The target is an SRPBCC family protein from Alphaproteobacteria.

Target sequence: MPQIIVSVPIGEKSTDLWREIGSFGSVGRWHPMLTRVESEGDHEGCTRVAETHDGKRQTERLIEFAPNERFYRYRMEATAMPIRNYVGEFRIEDAPDHSSRVVWSAHFDLVSDEASGATDAVKSFLKAGLDHLASTHPPPPA

Starting minibinder, 76 residues: MFEFLKEYVKNYILDGEYAKDKESGRRFIKEYKSLSEKEKEEFKKWYDENFGSILKYFFGIKSLEDFVEKIIKKFE

Every structure and outcome here comes from a computed prediction of the interface, and none has been measured.

If the binder takes on I54D and I61R, does predicted binding suffer?

Prediction: Yes, severely. The binder's Ile54, in helix 4, rests against target Met33 and Ser124, while its loop residue Ile61 only grazes target Asp54. With both mutated, the binder cannot be placed reliably on the target. Burying a charge at position 54 is a plausible cause, though the arginine may contribute. The starting design stays.

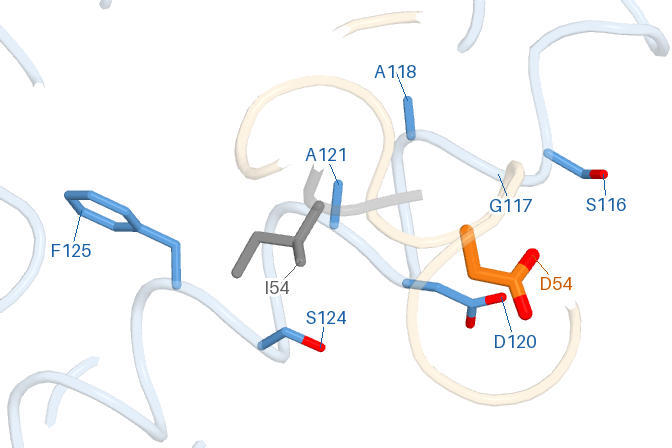
I54D, overlaid on the earlier design's pose near target Ala121, Ser124 and Phe125, with the old side chain in gray, the new one in orange and target residues in blue. Here and below, any dashes link polar atoms that lie close in one sampled model; the text follows the consensus of the predictions, so the two can differ.

True or false: would A19L boost the binder's predicted affinity?

Prediction: False; it goes down. Ala19, in the binder's helix 2, brushes target His53. Leucine finds no lasting contact, and the binder's Tyr12 loses its packing against target His53 and its hydrogen bonds to His53 and Asp54. The larger side chain may push this patch out of alignment, and Ala19 is kept.

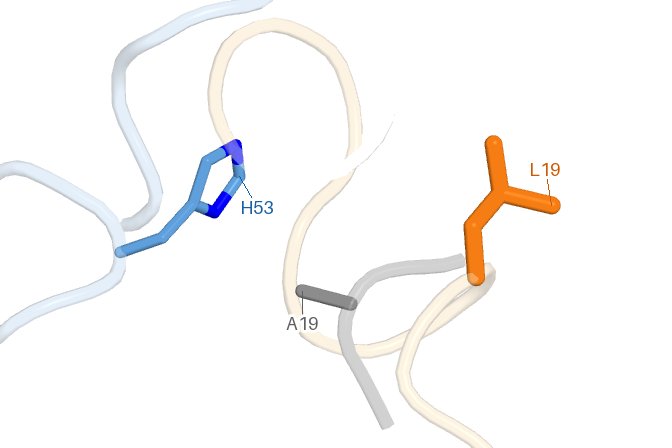
A19L beside target His53.

Is F58Q likely to make the binder stickier in the model?

Prediction: No, it is expected to be far less sticky. From helix 4, the binder's Phe58 nestles among target Met33, Gln58, Met81, Ala121 and Phe125, and makes a backbone hydrogen bond with target Thr52. Glutamine keeps the Met33 and Phe125 contacts and hydrogen-bonds to the target's Gln58, but loses the rest. A polar bond seems a poor trade for a ring that fills a mostly greasy pocket, so Phe58 stays.

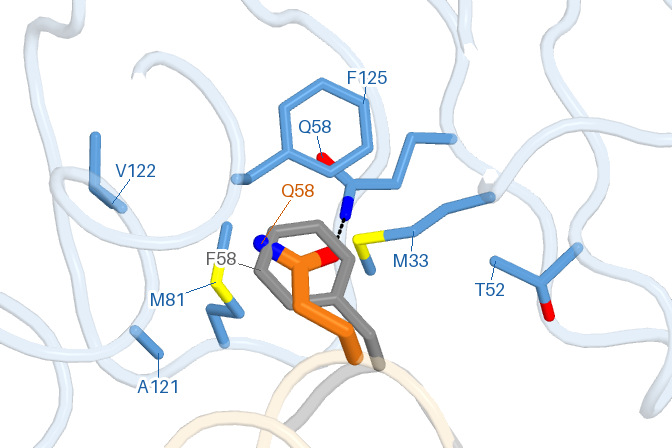
F58Q among target Met33, Gln58, Met81, Ala121 and Phe125.

Is the binder predicted to be worse after I13V and G16L than the best design so far?

Prediction: Yes, it is worse. At binder position 13, in helix 1, valine touches target Met33 just as isoleucine does. In helix 2, Gly16 hardly reaches target His53, whereas leucine leans on both His53 and target Thr35. The added contact does not explain the decline, and the pair is dropped.

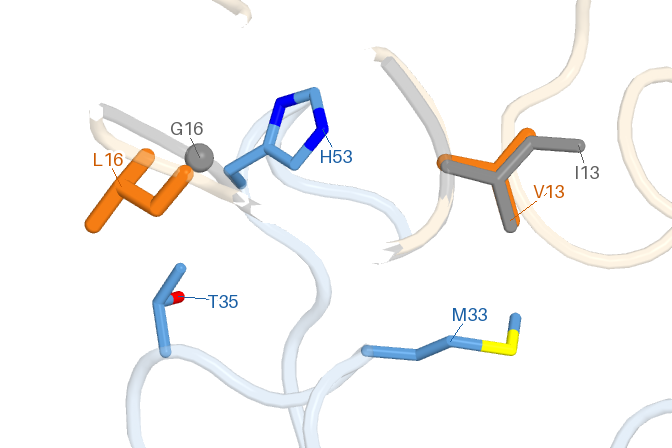
I13V and G16L with target Met33, Thr35 and His53.

Were the binder to carry I13V and I54L, how would it fare against the best design so far?

Prediction: Likely better. The binder's Val13 again preserves the contact with target Met33. Its Leu54 keeps isoleucine's partners, target Met33 and Ser124, and also reaches Phe125. Leucine branches farther from the backbone, which may fit this hydrophobic surface better, although the step does not separate the two mutations. Both are carried forward.

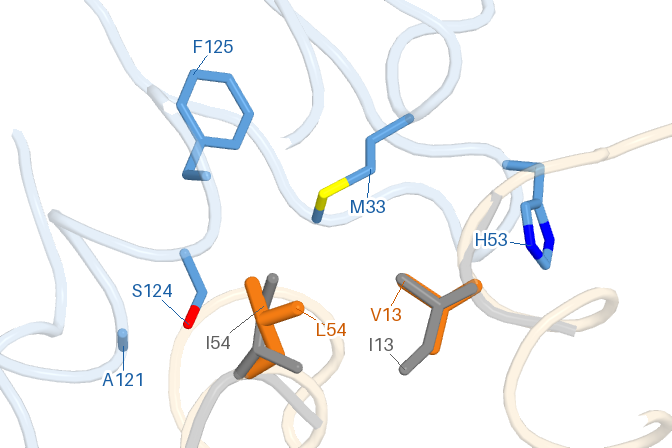
I54L and I13V with target Met33, Ser124 and Phe125.

Does Y57N cost us anything in predicted binding?

Prediction: Yes, a great deal. The binder's Tyr57, in helix 4, spans target Met81, Pro82, Gly117, Ala118 and Ala121, while asparagine reaches only Met81 and Ala121. Binder Tyr12 also lets go of target Asp54, and binder Leu54 of target Phe125. The broad ring probably both covers this patch and steadies the rest of the interface, and it stays.

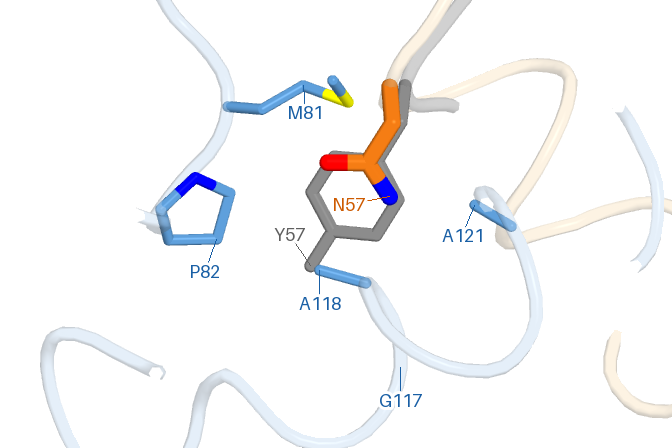
Y57N against target Met81, Pro82, Gly117, Ala118 and Ala121.

If L54E is made, does modelled binding suffer?

Prediction: Yes, badly. The binder's Leu54 lies against target Met33, Ser124 and Phe125, but with glutamate there, no dependable arrangement of the complex emerges. This single mutation supports the suspicion from the first step: a negative charge is probably too costly to strip of water in such an oily spot. Leu54 remains.

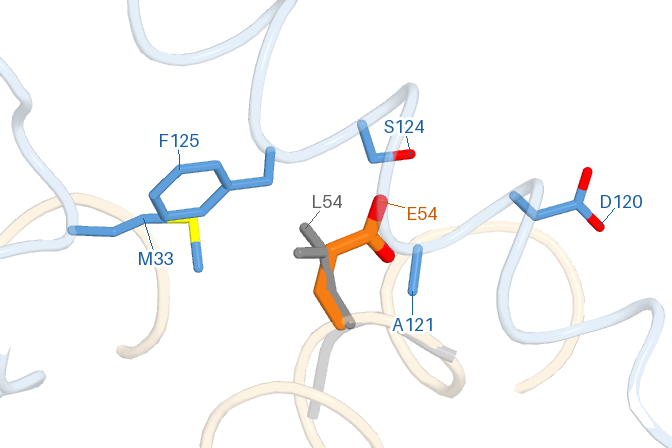
L54E, overlaid on the earlier design's pose near target Met33, Ser124 and Phe125.

True or false: would S53N raise the computed affinity?

Prediction: True, it goes up. In the best design so far, Ser53 of helix 4 touches only target Ala121. Asparagine extends to target Gly117 and Asp120 too, and hydrogen-bonds to Asp120, so its longer reach and amide group seem to suit this polar edge. Elsewhere, binder Leu14 gains contact with target Pro32, while Tyr12 and Phe59 lose packing against target Asp54 and Thr52, respectively. S53N is carried forward.

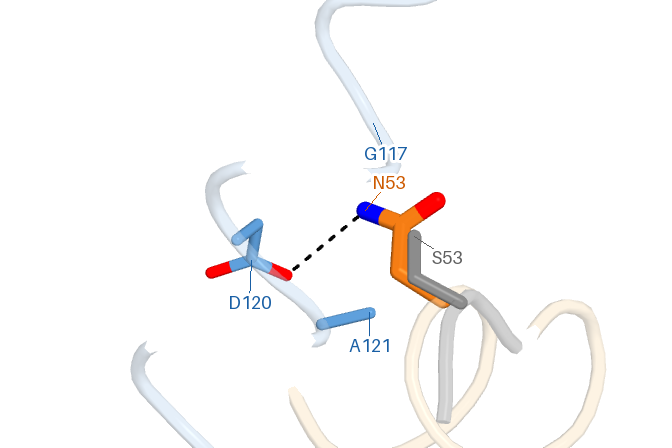
S53N beside target Gly117, Asp120 and Ala121.

Are L14I and A19S expected to make the binder stickier?

Prediction: No, likely less sticky. At the end of the binder's helix 1, Ile14 meets target Pro32 as leucine does, and in helix 2, Ser19 skims target His53 as alanine does. These contacts offer no explanation for the drop, and neither mutation is kept.

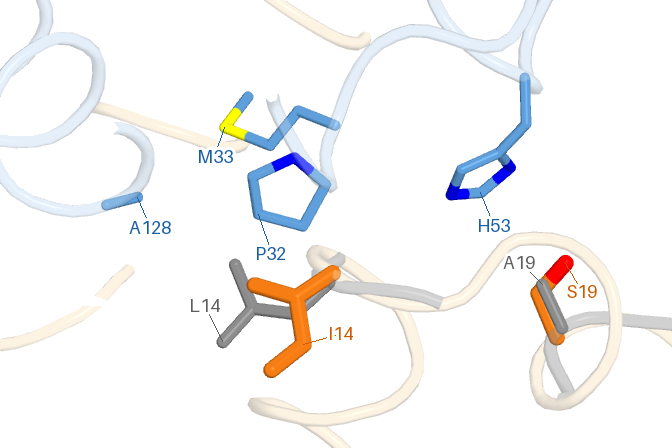
L14I and A19S near target Pro32, Met33 and His53.

Is the modelled binder worse after R26K than the best design so far?

Prediction: No, it is about the same. Position 26 lies in the binder's helix 3, where neither arginine nor lysine holds a contact with the target, and the swap preserves the positive charge. Binder Phe59 picks up target Thr52 while Leu14 slips off target Pro32. With no clear gain, Arg26 stays.

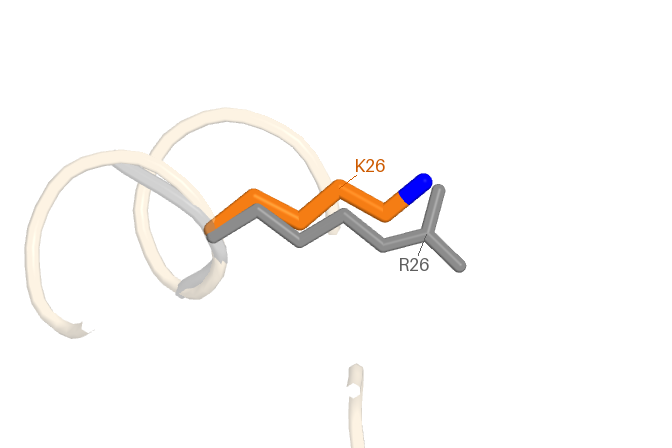
R26K, with no target residue close enough to draw.

Were the binder to carry Y57V, how would it compare with the best design so far?

Prediction: Likely much worse. Valine retains target Met81 and Ala121 but gives up the tyrosine's contacts with Pro82, Gly117 and Ala118. Packing also disappears between binder Leu14 and target Pro32, and between binder Asn53 and target Asp120. Since both polar asparagine and greasy valine fall short here, size and shape seem to matter more than hydrophobicity alone. Tyr57 is kept.

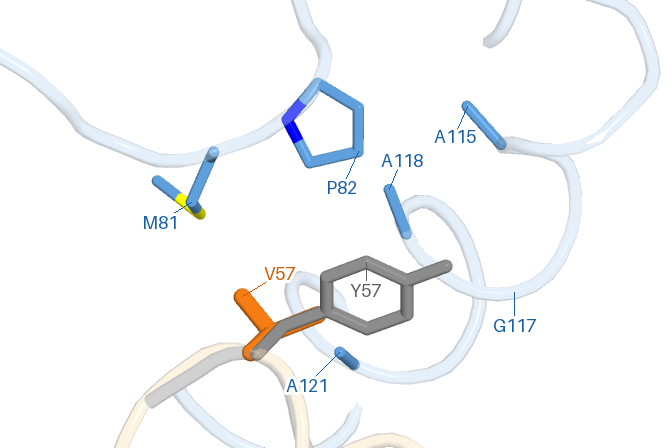
Y57V with target Met81, Pro82, Gly117, Ala118 and Ala121.

Do D15N and N53S cost us any predicted binding?

Prediction: Yes, some is lost. The binder's loop residue Asp15 lightly touches target Pro32 and His53, and asparagine brushes only Pro32. Serine at binder position 53 still meets target Asp120 and Ala121, but lacks the Asp120 hydrogen bond and the Gly117 contact. Binder Phe59 also trades target Met33 for Thr52. Undoing S53N could account for the decline, though D15N may share in it, and both are dropped.

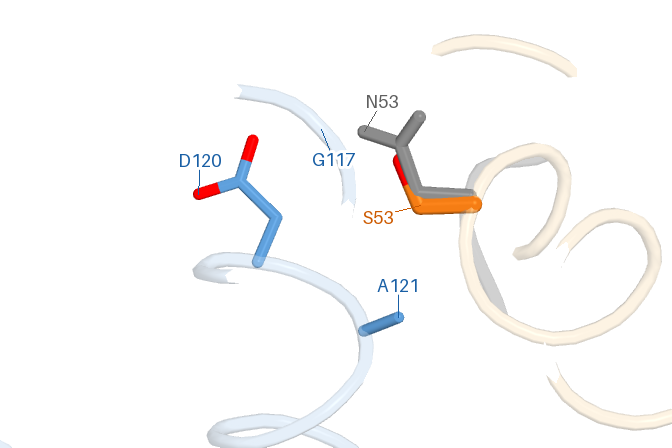
N53S next to target Gly117, Asp120 and Ala121.

If the binder takes on V13Q, does computed binding suffer?

Prediction: Yes, sharply. The binder's Val13 sits against target Met33, whereas glutamine only skims Met33 and His53. Binder Phe59 gains target Thr52, evidently without making up the difference. Methionine's nonpolar side chain probably pairs better with valine or isoleucine than with an amide, and Val13 stays.

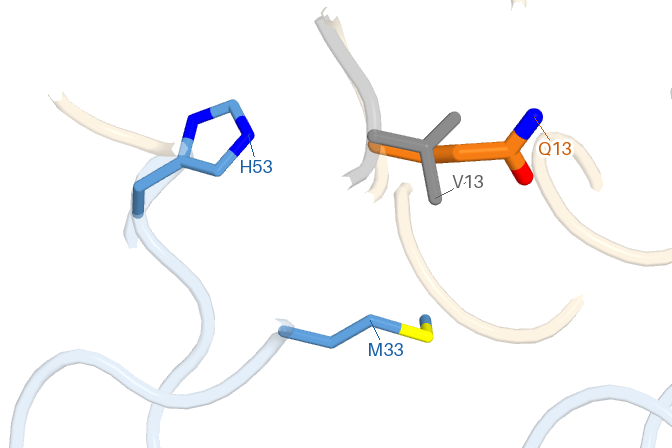
V13Q near target Met33 and His53.

True or false: would V13I with N53S boost predicted affinity?

Prediction: False; it falls. Both mutations restore starting residues. Binder Ile13 keeps the contact with target Met33, and Phe59 gains target Thr52. Binder Ser53 touches target Gly117 and Ala121 and hydrogen-bonds to the Gly117 backbone, but no longer engages Asp120. Both steps that restore serine lose the Asp120 bond, which suggests it is useful, though each includes a second mutation. Val13 and Asn53 remain.

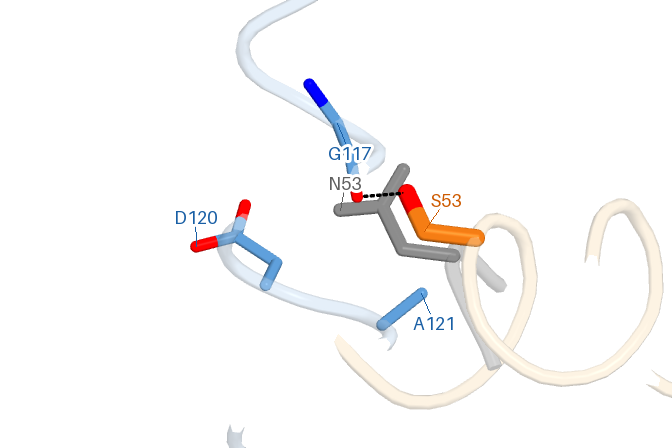
N53S with target Gly117, Asp120 and Ala121.

Are N53M and Y57S likely to make the modelled binder stickier?

Prediction: No, likely far less sticky. The binder's Met53 touches target Gly117 and Ala121 but cannot donate asparagine's hydrogen bond to Asp120. Of the tyrosine's partners, Ser57 keeps only target Met81. Binder Leu14, Leu54 and Phe58 also lose target Pro32, Phe125 and Ala121, respectively. Earlier steps suggest that removing the ring could be enough to cause this, so methionine's own effect is unclear. Neither mutation is kept.

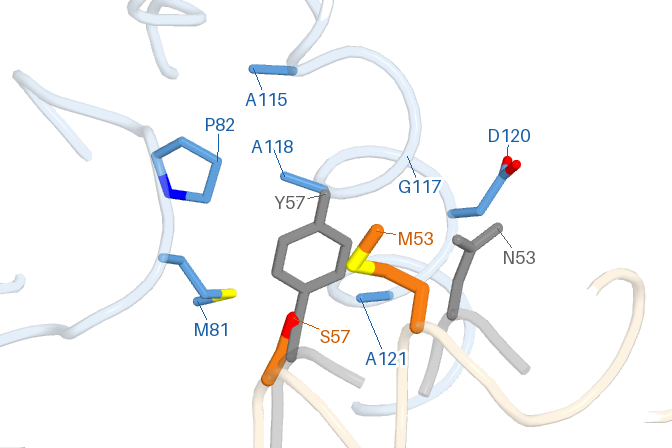
Y57S and N53M among target Met81, Pro82, Gly117, Asp120 and Ala121.

Is the binder expected to be worse after Y18K and K20Q than the best design so far?

Prediction: No, it is predicted to bind better. Neither Tyr18 nor Lys20, both in the binder's helix 2, has a stable contact with the target. Lys18 has none either, but Gln20 hydrogen-bonds to target His53. Nearby, binder Tyr12, Leu14 and Ala19 settle against target Asp54, Met33 and His53, respectively. The new bond may draw this side of the interface together, though an indirect effect of Y18K is also possible. Both mutations are carried forward.

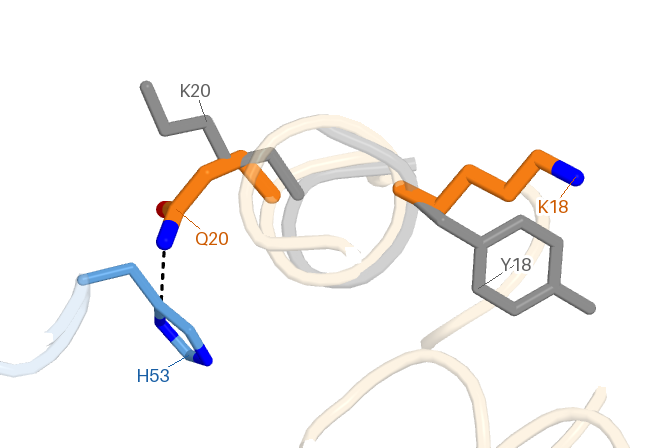
K20Q and Y18K with target His53.

Were the binder to carry D15M, how would it fare against the best design so far?

Prediction: Likely far worse. The binder's Asp15 only grazes target Pro32, and methionine makes no consistent contact. Yet the packing just gained by binder Tyr12, Leu14 and Ala19 vanishes. Aspartate often stabilizes turns and caps the start of a helix, so it may shape the loop between helices 1 and 2 in a way methionine cannot. Asp15 stays.

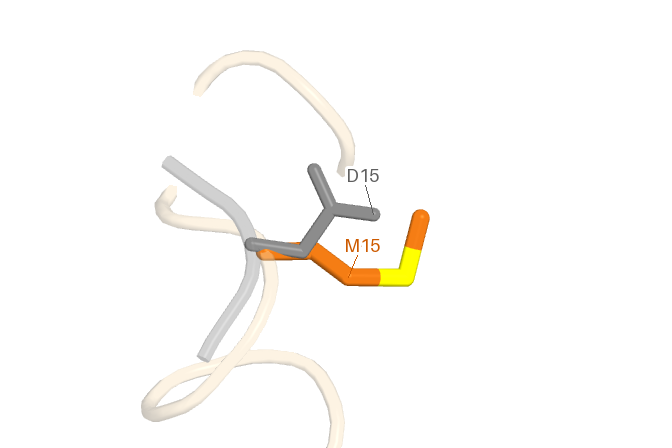
D15M, with no target residue near enough to draw.

Do Y12Q and N53R cost us anything in modelled binding?

Prediction: Yes, the loss is large. The binder's Tyr12, in helix 1, lies against target His53 and Asp54 and forms hydrogen bonds with both, while its Asn53 bonds to target Asp120. After the mutations, the complex has no trustworthy placement from which to read new contacts. Arginine could in principle pair with Asp120, but its bulk, the missing tyrosine or both may upset the fit. The pair is dropped.

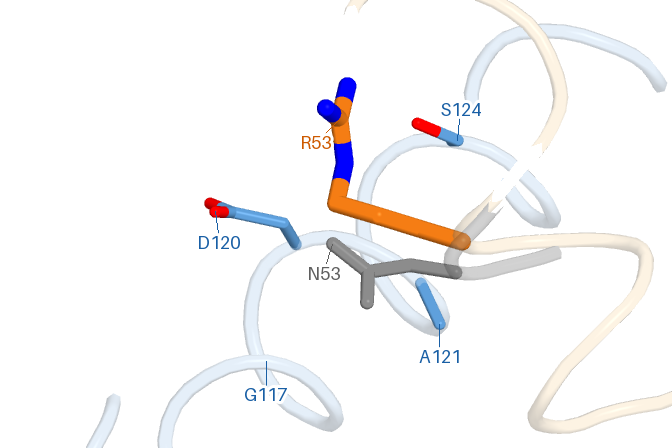
N53R near target Gly117, Asp120, Ala121 and Ser124.

If D15I is made, does predicted binding suffer?

Prediction: Yes, heavily. Isoleucine in the binder's loop loses aspartate's faint touch on target Pro32. As with methionine, binder Tyr12, Leu14 and Ala19 lose their packing against target Asp54, Met33 and His53. Two differently shaped hydrophobic residues give the same pattern, which strengthens the inference that Asp15 holds its neighbors in position. It is kept.

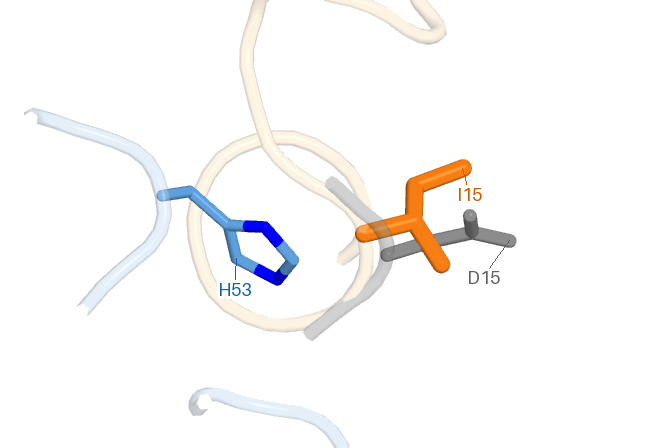
D15I with target His53.

The best design overall carries I13V, Y18K, K20Q, S53N and I54L. It is predicted to bind far better than the starting design, and its interface is modelled with confidence.

Final sequence: MFEFLKEYVKNYVLDGEKAQDKESGRRFIKEYKSLSEKEKEEFKKWYDENFGNLLKYFFGIKSLEDFVEKIIKKFE

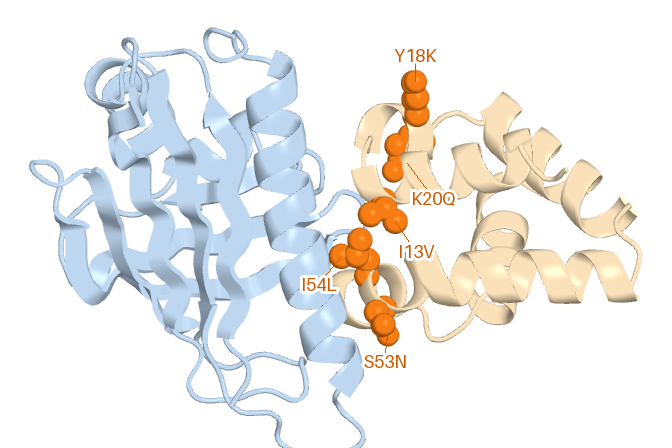
The whole final complex, with the target in pale blue, the binder in pale orange and the side chains that differ from the start as orange spheres.

Against this target, the predictions favor a hydrophobic core supplied mainly by the binder's helix 4. Leu54 meets target Met33, Ala121, Ser124 and Phe125. Large aromatic rings suit the next two contact positions, with Tyr57 bridging from target Met81 and Pro82 to Gly117, Ala118 and Ala121, and Phe58 sitting among target Met33, Met81, Ala121 and Phe125. From the binder's helix 1, nonpolar Val13 and Leu14 close in on target Met33.

Around that core, the favored design offers well-placed polar partners. Its Asn53 amide bonds to target Asp120, while Tyr12 and Gln20 bond to the target loop carrying His53 and Asp54. The binder's small Ala19 rests on the same loop, as does Phe59, and its Lys70 forms a salt bridge with target Asp54, although no step tests those last two positions.

The predictions argue against a negative charge at binder position 54, smaller nonaromatic residues at 57 or 58, a polar glutamine at 13 and a bulky leucine at 19. They also favor keeping Asp15 over a hydrophobic replacement, even though it scarcely meets the target.